# Shaping a minibinder against a MobA-like NTP transferase domain

The target is a MobA-like NTP transferase domain-containing protein from Flavobacteriaceae, and the sequence shown may be just one domain of it. Its binding site combines an exposed loop with neighbouring helices, including one at the end of the chain.

Target sequence: MKKTAILILAAGKSSRMGSTKQLLSYKKTTLLGWAIEQAKQSKANTVFCVLGANSEIIEKSIENYLVETIYNVDYNNGLSTSIIAGINHLKDKNFDSVLIMLADQPNVTTDYLNQLIITSEENNSKIVVSNYGNKMGVPVLFPRQYFNKLINLKGDNGAKDFLKMHLSEIIKMSTFNLIDIDTREDYKNLVK

The starting binder, 63 residues long: DDEEEELFDEVFDFLARKPGETLLHSKFYDAVESYFEENDLEDEDFEEFVGELYIAYLEERLN

The predicted pose of the binder on its target:
């Protein structure tokens, strides 16, 4: 059986919202708590959270989930640094793949995560990405052979430029309603 | 806004002054909801109110 790790990226500051986005209330838990619940119910073997900004308070808010946290000291230097920190932590732990997701996409469900994992298992050598029509992005699953390439990522785009260089190695999943919570208006629309 | 701030401080003082373990979000949410019901209070932005209150609550409990 293939072993899959989920890496929830939750290290960023919430500068556009004026508050700690990961702790916003949703479904009687927090946005990060909801993401953890979806990930833990999935077919993945282990869930990790990459923290950075406000890590002490965020860790306190999720301690009941008993998920392993990874502190990214370089969180101010872009999303790729959180991916690198996560991959460096899990690369010696015998995972066959990593599924990278954000804490601010509340419509990413257990069923969607399972579709990524199953698709990867059926296509053992290919990356599985979320396709937004005009761009590819997270959630994204990388087989283990890409881990060493991922630790060399640069900038705020995370894996985006990497994916463009590997198009023939990618399977795209359709995404219709996967939204990011980036502004107070996004959040108000989510919880109305 | 002065009324919203006063409400925020009132509910915070009520919950933060209770001794014991720090509440998980679900319990905290229920406590705020019960306080609103018992005092005939409403807030059109209840989810945002609870979220901001929880952040302040956790900050208080860390120190």
């Amino acid at each position: 059986m293939k072993k899959t790790a989920i890496l929830i990226l939750a290290a960023g500051k919430s500068s556009r919202m004026g508050s700690t986005k990961q702790l916003l209330s949703y479904k009687k838990t927090t946005l990060l708590g909801w993401a953890i619940e979806q990930a833990k119910q999935s077919k993945a073997n282990t869930v990790f959270c990459v923290l950075g900004a406000n890590s002490e308070i965020i860790e306190k808010s999720i301690e009941n989930y008993l998920v392993e946290t990874i502190y990214n000291v370089d969180y101010n230097n872009g999303l790729s640094t959180s991916i690198i920190a996560g991959i460096n932590h899990l690369k010696d732990k015998n995972f066959d793949s990593v599924l990278i997701m954000l804490a601010d996409q509340p419509n990413v469900t257990t069923d969607y995560l399972n579709q990524l994992i199953i698709t990867s298992e059926e296509n053992n050598s290919k990356i599985v990405v979320s396709n937004y029509g005009n761009k590819m992005g997270v959630p994204v699953l990388f087989p283990r052979q890409y881990f060493n390439k991922l630790i060399n990522l640069k900038g705020d785009n995370g894996a985006k430029d990497f994916l463009k260089m590997h198009l023939s190695e990618i399977i795209k999943m359709s995404t219709f309603n996967l939204i990011d919570i980036d502004t107070r208006e996004d959040y108000k629309n989510l919880v109305k | 806004d002065d009324e919203e701030e006063e409400l925020f401080d009132e509910v915070f003082d009520f919950l933060a002054r209770k001794p014991g373990e720090t509440l998980l979000h679900s319990k905290f949410y229920d406590a705020v909801e019960s306080y609103f019901e018992e005092n005939d209070l409403e807030d059109e932005d209840f989810e945002e109110f609870v979220g901001e209150l929880y952040i302040a609550y956790l900050e208080e409990r860390l120190n």

All structures and binding outcomes here come from computer prediction rather than measurement. Each trial makes one or more swaps in the reference, the best design so far, and is compared with it.

## Charged edges of the interface

What happens with D to E at position 30 and E to K at position 48? The pair is predicted to impair binding and is dropped. In the reference, binder D30 forms a salt bridge with target K28, while binder E48 grazes target R184, Y187 and K188. The variant cannot be placed reliably on the target. A lysine beside two positive residues may be repelled, but the longer acid at 30 could also be responsible.

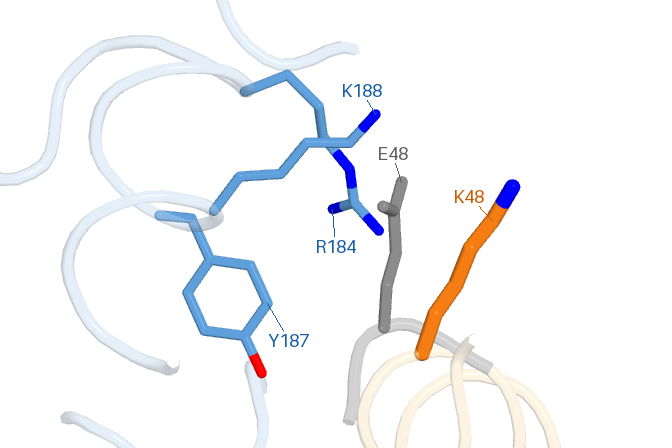
E to K at position 48 is shown near target R184, Y187 and K188, with the old side chain gray, the new one orange and target residues blue. Dashes in these pictures mark polar contacts in a single prediction; the text goes by what most predictions agree on, which may be fewer bonds.

What about D to E at position 45? Predicted binding is essentially unchanged, so the reference stays. The aspartate, in a binder loop, only brushes target K188, whereas the longer glutamate reaches it to form a salt bridge. An exposed ion pair may gain little over contact with water.

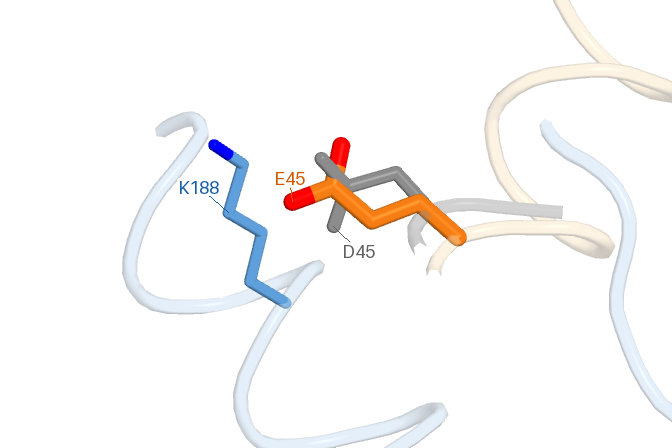
D to E at position 45 is shown with target K188.

How does the binder respond to T to D at position 22 with S to Y at position 26? This combination is predicted to stabilize the complex and becomes the reference. In a binder loop, D22 keeps the threonine's contact with target K60 and adds a salt bridge. Binder Y26, in helix 2, only skims target K28, as the serine did. Elsewhere, binder E47 settles against target S25, E52 hydrogen bonds to target S19, and E59 meets target I57. The charge pairing is a plausible cause, though neither swap is tested alone.

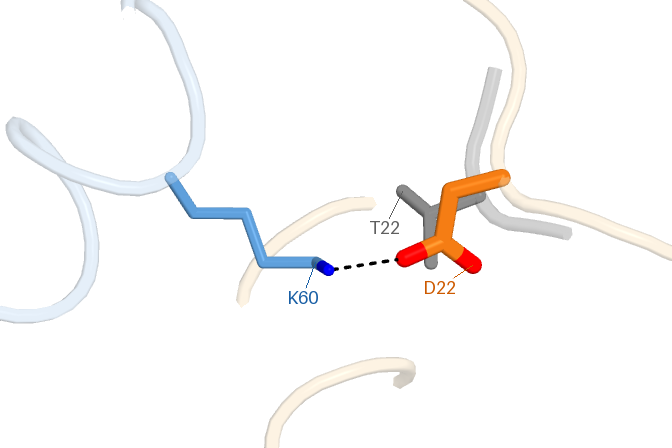
T to D at position 22 is shown with target K60.

## Helix 3 and the neighbouring face of helix 2

What does E to D at position 47 do? It is predicted to destabilize the complex and is not kept. Binder E47, in helix 3, hydrogen bonds to target S25 and the backbone of target Y26, and rests against target V191. The variant's position is uncertain, but aspartate keeps the charge while losing a carbon, which suggests that reach matters.

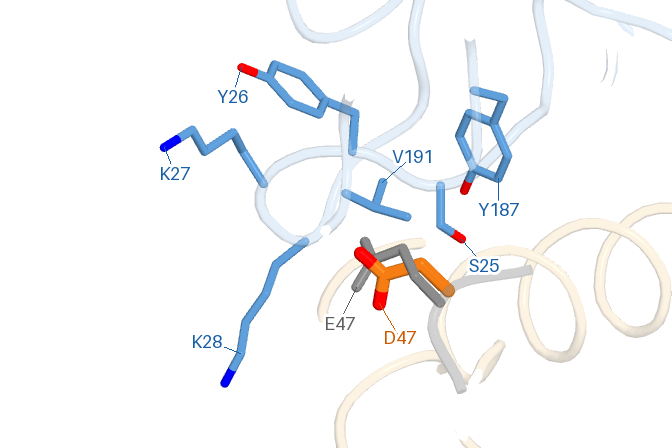
E to D at position 47 is shown among target S25, Y26, K27, K28, Y187 and V191.

And E to A at position 59? The swap is predicted to impair binding, so E59 stays. This helix 3 glutamate lies against target I57, and the alanine variant has no dependable placement. The carbon stem of a charged side chain can cover a hydrophobic neighbour, and alanine may be too short to do so.

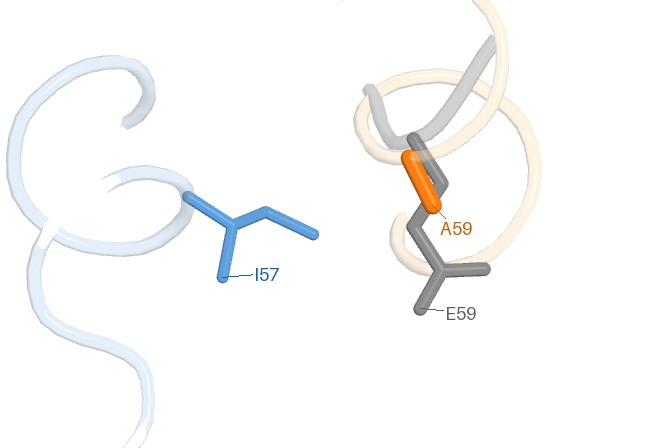
E to A at position 59 is shown with target I57.

How do E to Q at position 48 and L to Y at position 62 fare? Together they are predicted to destabilize the complex, and both are discarded. Binder E48 now forms a salt bridge with target R184 and touches Y187, while binder L62 lies across target E56, I57 and K60. The new contacts are unresolved. Glutamine gives up the charge and tyrosine adds bulk, and either could account for the result.

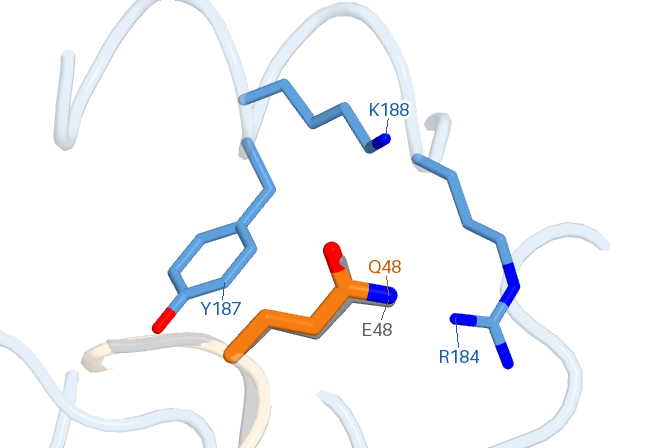
E to Q at position 48 is shown near target R184, Y187 and K188.

What follows from Y to F at position 26 with Y to R at position 29? The reference holds, as the pair is predicted to impair binding. Both tyrosines sit in binder helix 2, where Y29 leans on target K28 and Y26 is at its fringe. No trustworthy arrangement emerges for the variant. Arginine would bring a positive charge near that lysine, although the hydroxyl lost at 26 may also count.

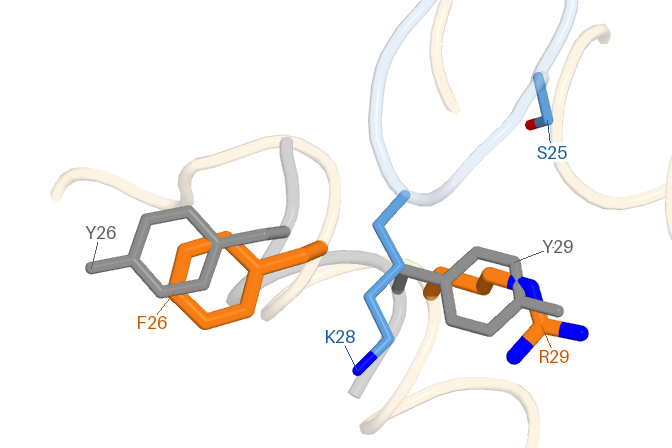
Y to R at position 29 and Y to F at position 26 are shown with target S25 and K28.

## Along the target loop from S25 to T30

What comes of E to F at position 47? It is predicted to destabilize the complex severely and is set aside. The modelling cannot settle where this variant sits. Phenylalanine might suit target V191, but it cannot replace the glutamate's hydrogen bonds to target S25 and the Y26 backbone, and its ring may crowd the loop.

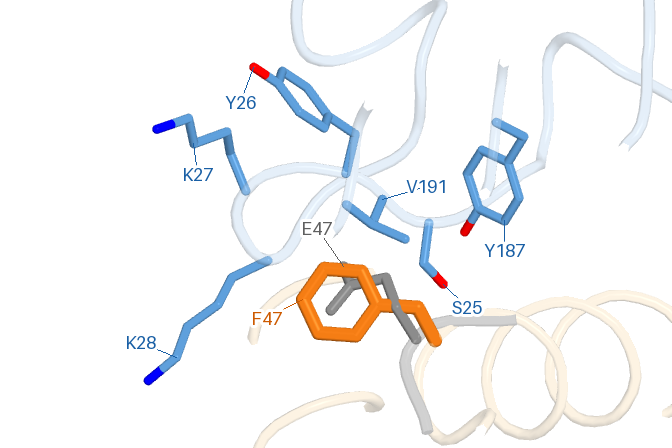
E to F at position 47 is shown among target S25, Y26, K27, K28, Y187 and V191.

How about H to L at position 25? Leucine is predicted to impair binding, so histidine remains. Binder H25, in helix 2, nestles against target S25, K28, T29 and T30 and hydrogen bonds to the backbone of K28 and T29. The variant's contacts are unclear, but a branched side chain may fit this surface less well than a flat ring.

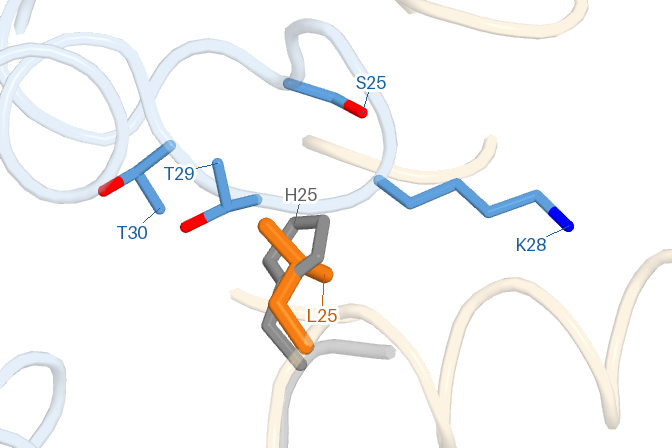
H to L at position 25 is shown with target S25, K28, T29 and T30.

Where does E to I at position 47 lead? This swap is predicted to impair binding sharply and is rejected. The variant finds no clear docking position. Isoleucine is smaller than phenylalanine, so ring bulk is unlikely to be the whole explanation. Both lack the polar tip that glutamate offers target S25 and the Y26 backbone.

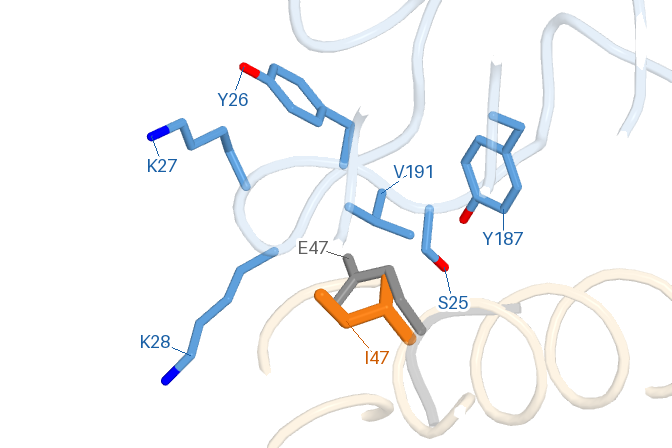
E to I at position 47 is shown among target S25, Y26, K27, K28, Y187 and V191.

What is the effect of H to F at position 25 with E to V at position 52? The predicted stability of the complex stays about level, and the reference is retained. Binder F25 covers the same target residues as histidine, without its backbone hydrogen bonds. Binder V52 loses the glutamate's bond to target S19 and makes no lasting contact, while binder E47 sits less closely against target S25. Compared with leucine, this suggests that ring shape matters more than hydrogen bonding at 25, though the second swap blurs the comparison.

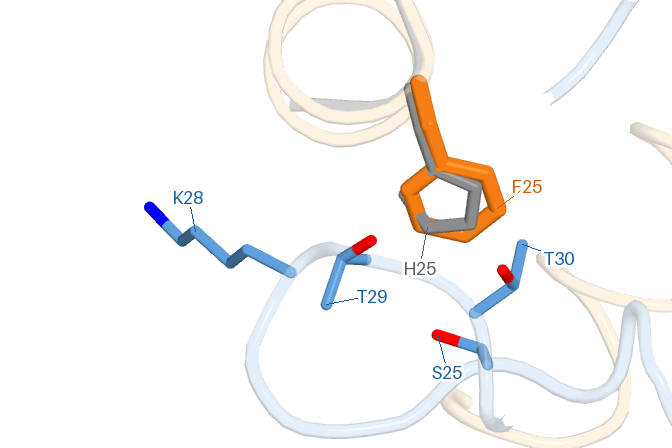
H to F at position 25 is shown with target S25, K28, T29 and T30.

Does Y to T at position 26 make a difference? Predicted binding hardly moves, so tyrosine stays. Threonine replaces a glancing contact with target K28 by a hydrogen bond to its backbone. Meanwhile, binder D22 loosens against target K60 and nears the like-charged E63, binder E47 eases away from target S25, and binder E52 loses its bond to target S19. These changes may cancel out.

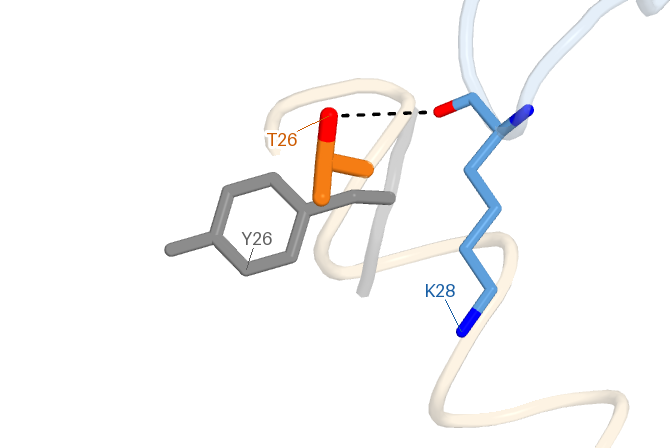
Y to T at position 26 is shown with target K28.

## The target's helices and the adjoining loop

What happens with L to F at position 58? A large loss is predicted: the swap strongly destabilizes the modelled complex and is dropped. Binder L58, in helix 3, fits against target I57 and S61. The variant cannot be positioned with any certainty. Since both side chains are hydrophobic, the likely problem is a ring too large or rigid for the space.

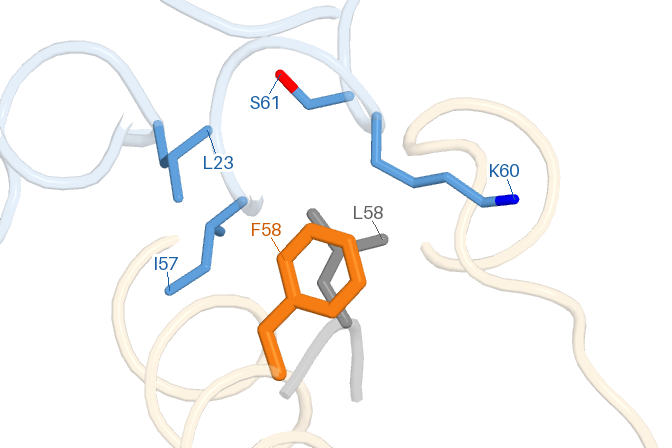
L to F at position 58 is shown with target L23, I57, K60 and S61.

What about L to T at position 24? It is predicted to improve binding greatly and becomes the reference. This binder loop residue touches target N64 both before and after. Binder Y26 now rests against target K28 and T29, but D22 approaches the like-charged target E63. Binder H25 loses its bond to the target T29 backbone, and binder E47 and E48 lose some contact with target S25 and Y187, respectively. A smaller, polar side chain may suit the asparagine, but the contacts do not explain so large a gain.

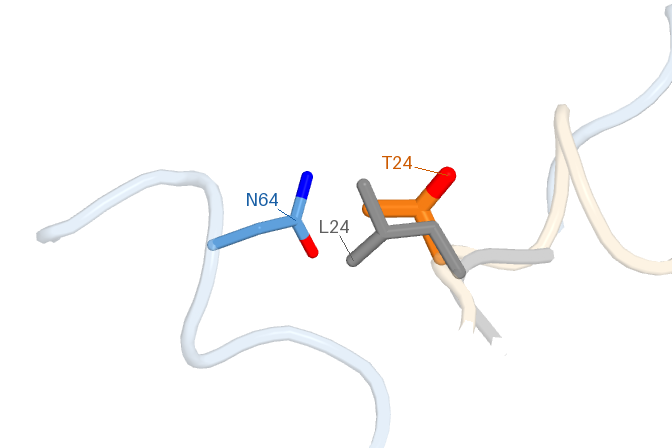
L to T at position 24 is shown with target N64.

How does Y to F at position 29 work out alongside E to L at position 47? The pair is predicted to impair binding severely, and neither is kept. In the reference, binder Y29 lies against target K28, while binder E47 hydrogen bonds to target S25 and touches V191. The variant's placement is unreliable. The result matches the other hydrophobic swaps at 47, although removing the tyrosine hydroxyl may contribute.

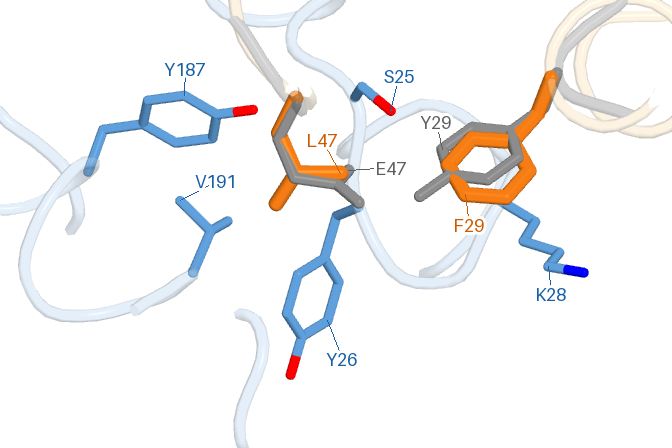
E to L at position 47 and Y to F at position 29 are laid onto the reference's pose, near target S25, Y26, K28, Y187 and V191.

What does G to S at position 51 bring? Serine is predicted to stabilize the complex and is carried forward. The glycine, in binder helix 3, makes only faint contact with target L23 and S25. Serine touches target L24 and hydrogen bonds to target Y187 and the S25 backbone. Binder E48 also gains contact with target Y187 and K188, and binder V50 with target S25. The small polar side chain appears to fill a gap between the target's loop and terminal helix.

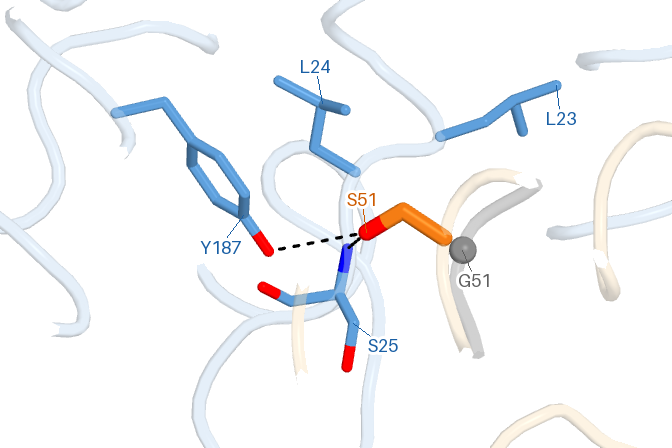
G to S at position 51 is shown with target L23, L24, S25 and Y187.

## The interface as a whole

The best design carries T to D at position 22, L to T at 24, S to Y at 26 and G to S at 51. It is predicted to bind far better than the start, with a confidently modelled interface in which binder Y26 also hydrogen bonds to target E37.

Its sequence: DDEEEELFDEVFDFLARKPGEDLTHYKFYDAVESYFEENDLEDEDFEEFVSELYIAYLEERLN

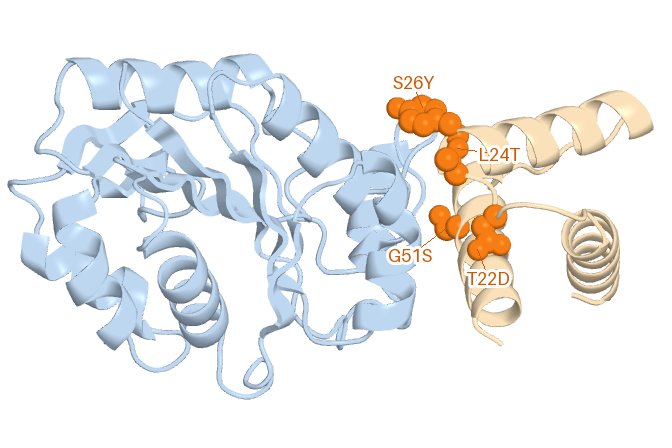
The whole final complex is shown with the target pale blue, the binder pale orange and the side chains that differ from the start as orange spheres.

Along the target's loop, the predictions favor a flat ring at binder position 25, glutamate at 47 to reach target S25, and serine at 51 to link that loop to target Y187. Against the helix running from target E56 to N64, they favor threonine at binder position 24, leucine at 58 and a side chain longer than alanine at 59. Position 26 accepts tyrosine or threonine, and an extra salt bridge from 45 adds little.

With less certainty, because the swaps come in pairs, they favor acids at binder positions 22, 30 and 48, facing target K60, K28 and R184, respectively, along with Y29 and L62. They weigh against positive charge beside the target's basic residues, leucine at 25 and a shortened acid at 47, and most strongly against a hydrophobic residue at 47 or phenylalanine at 58.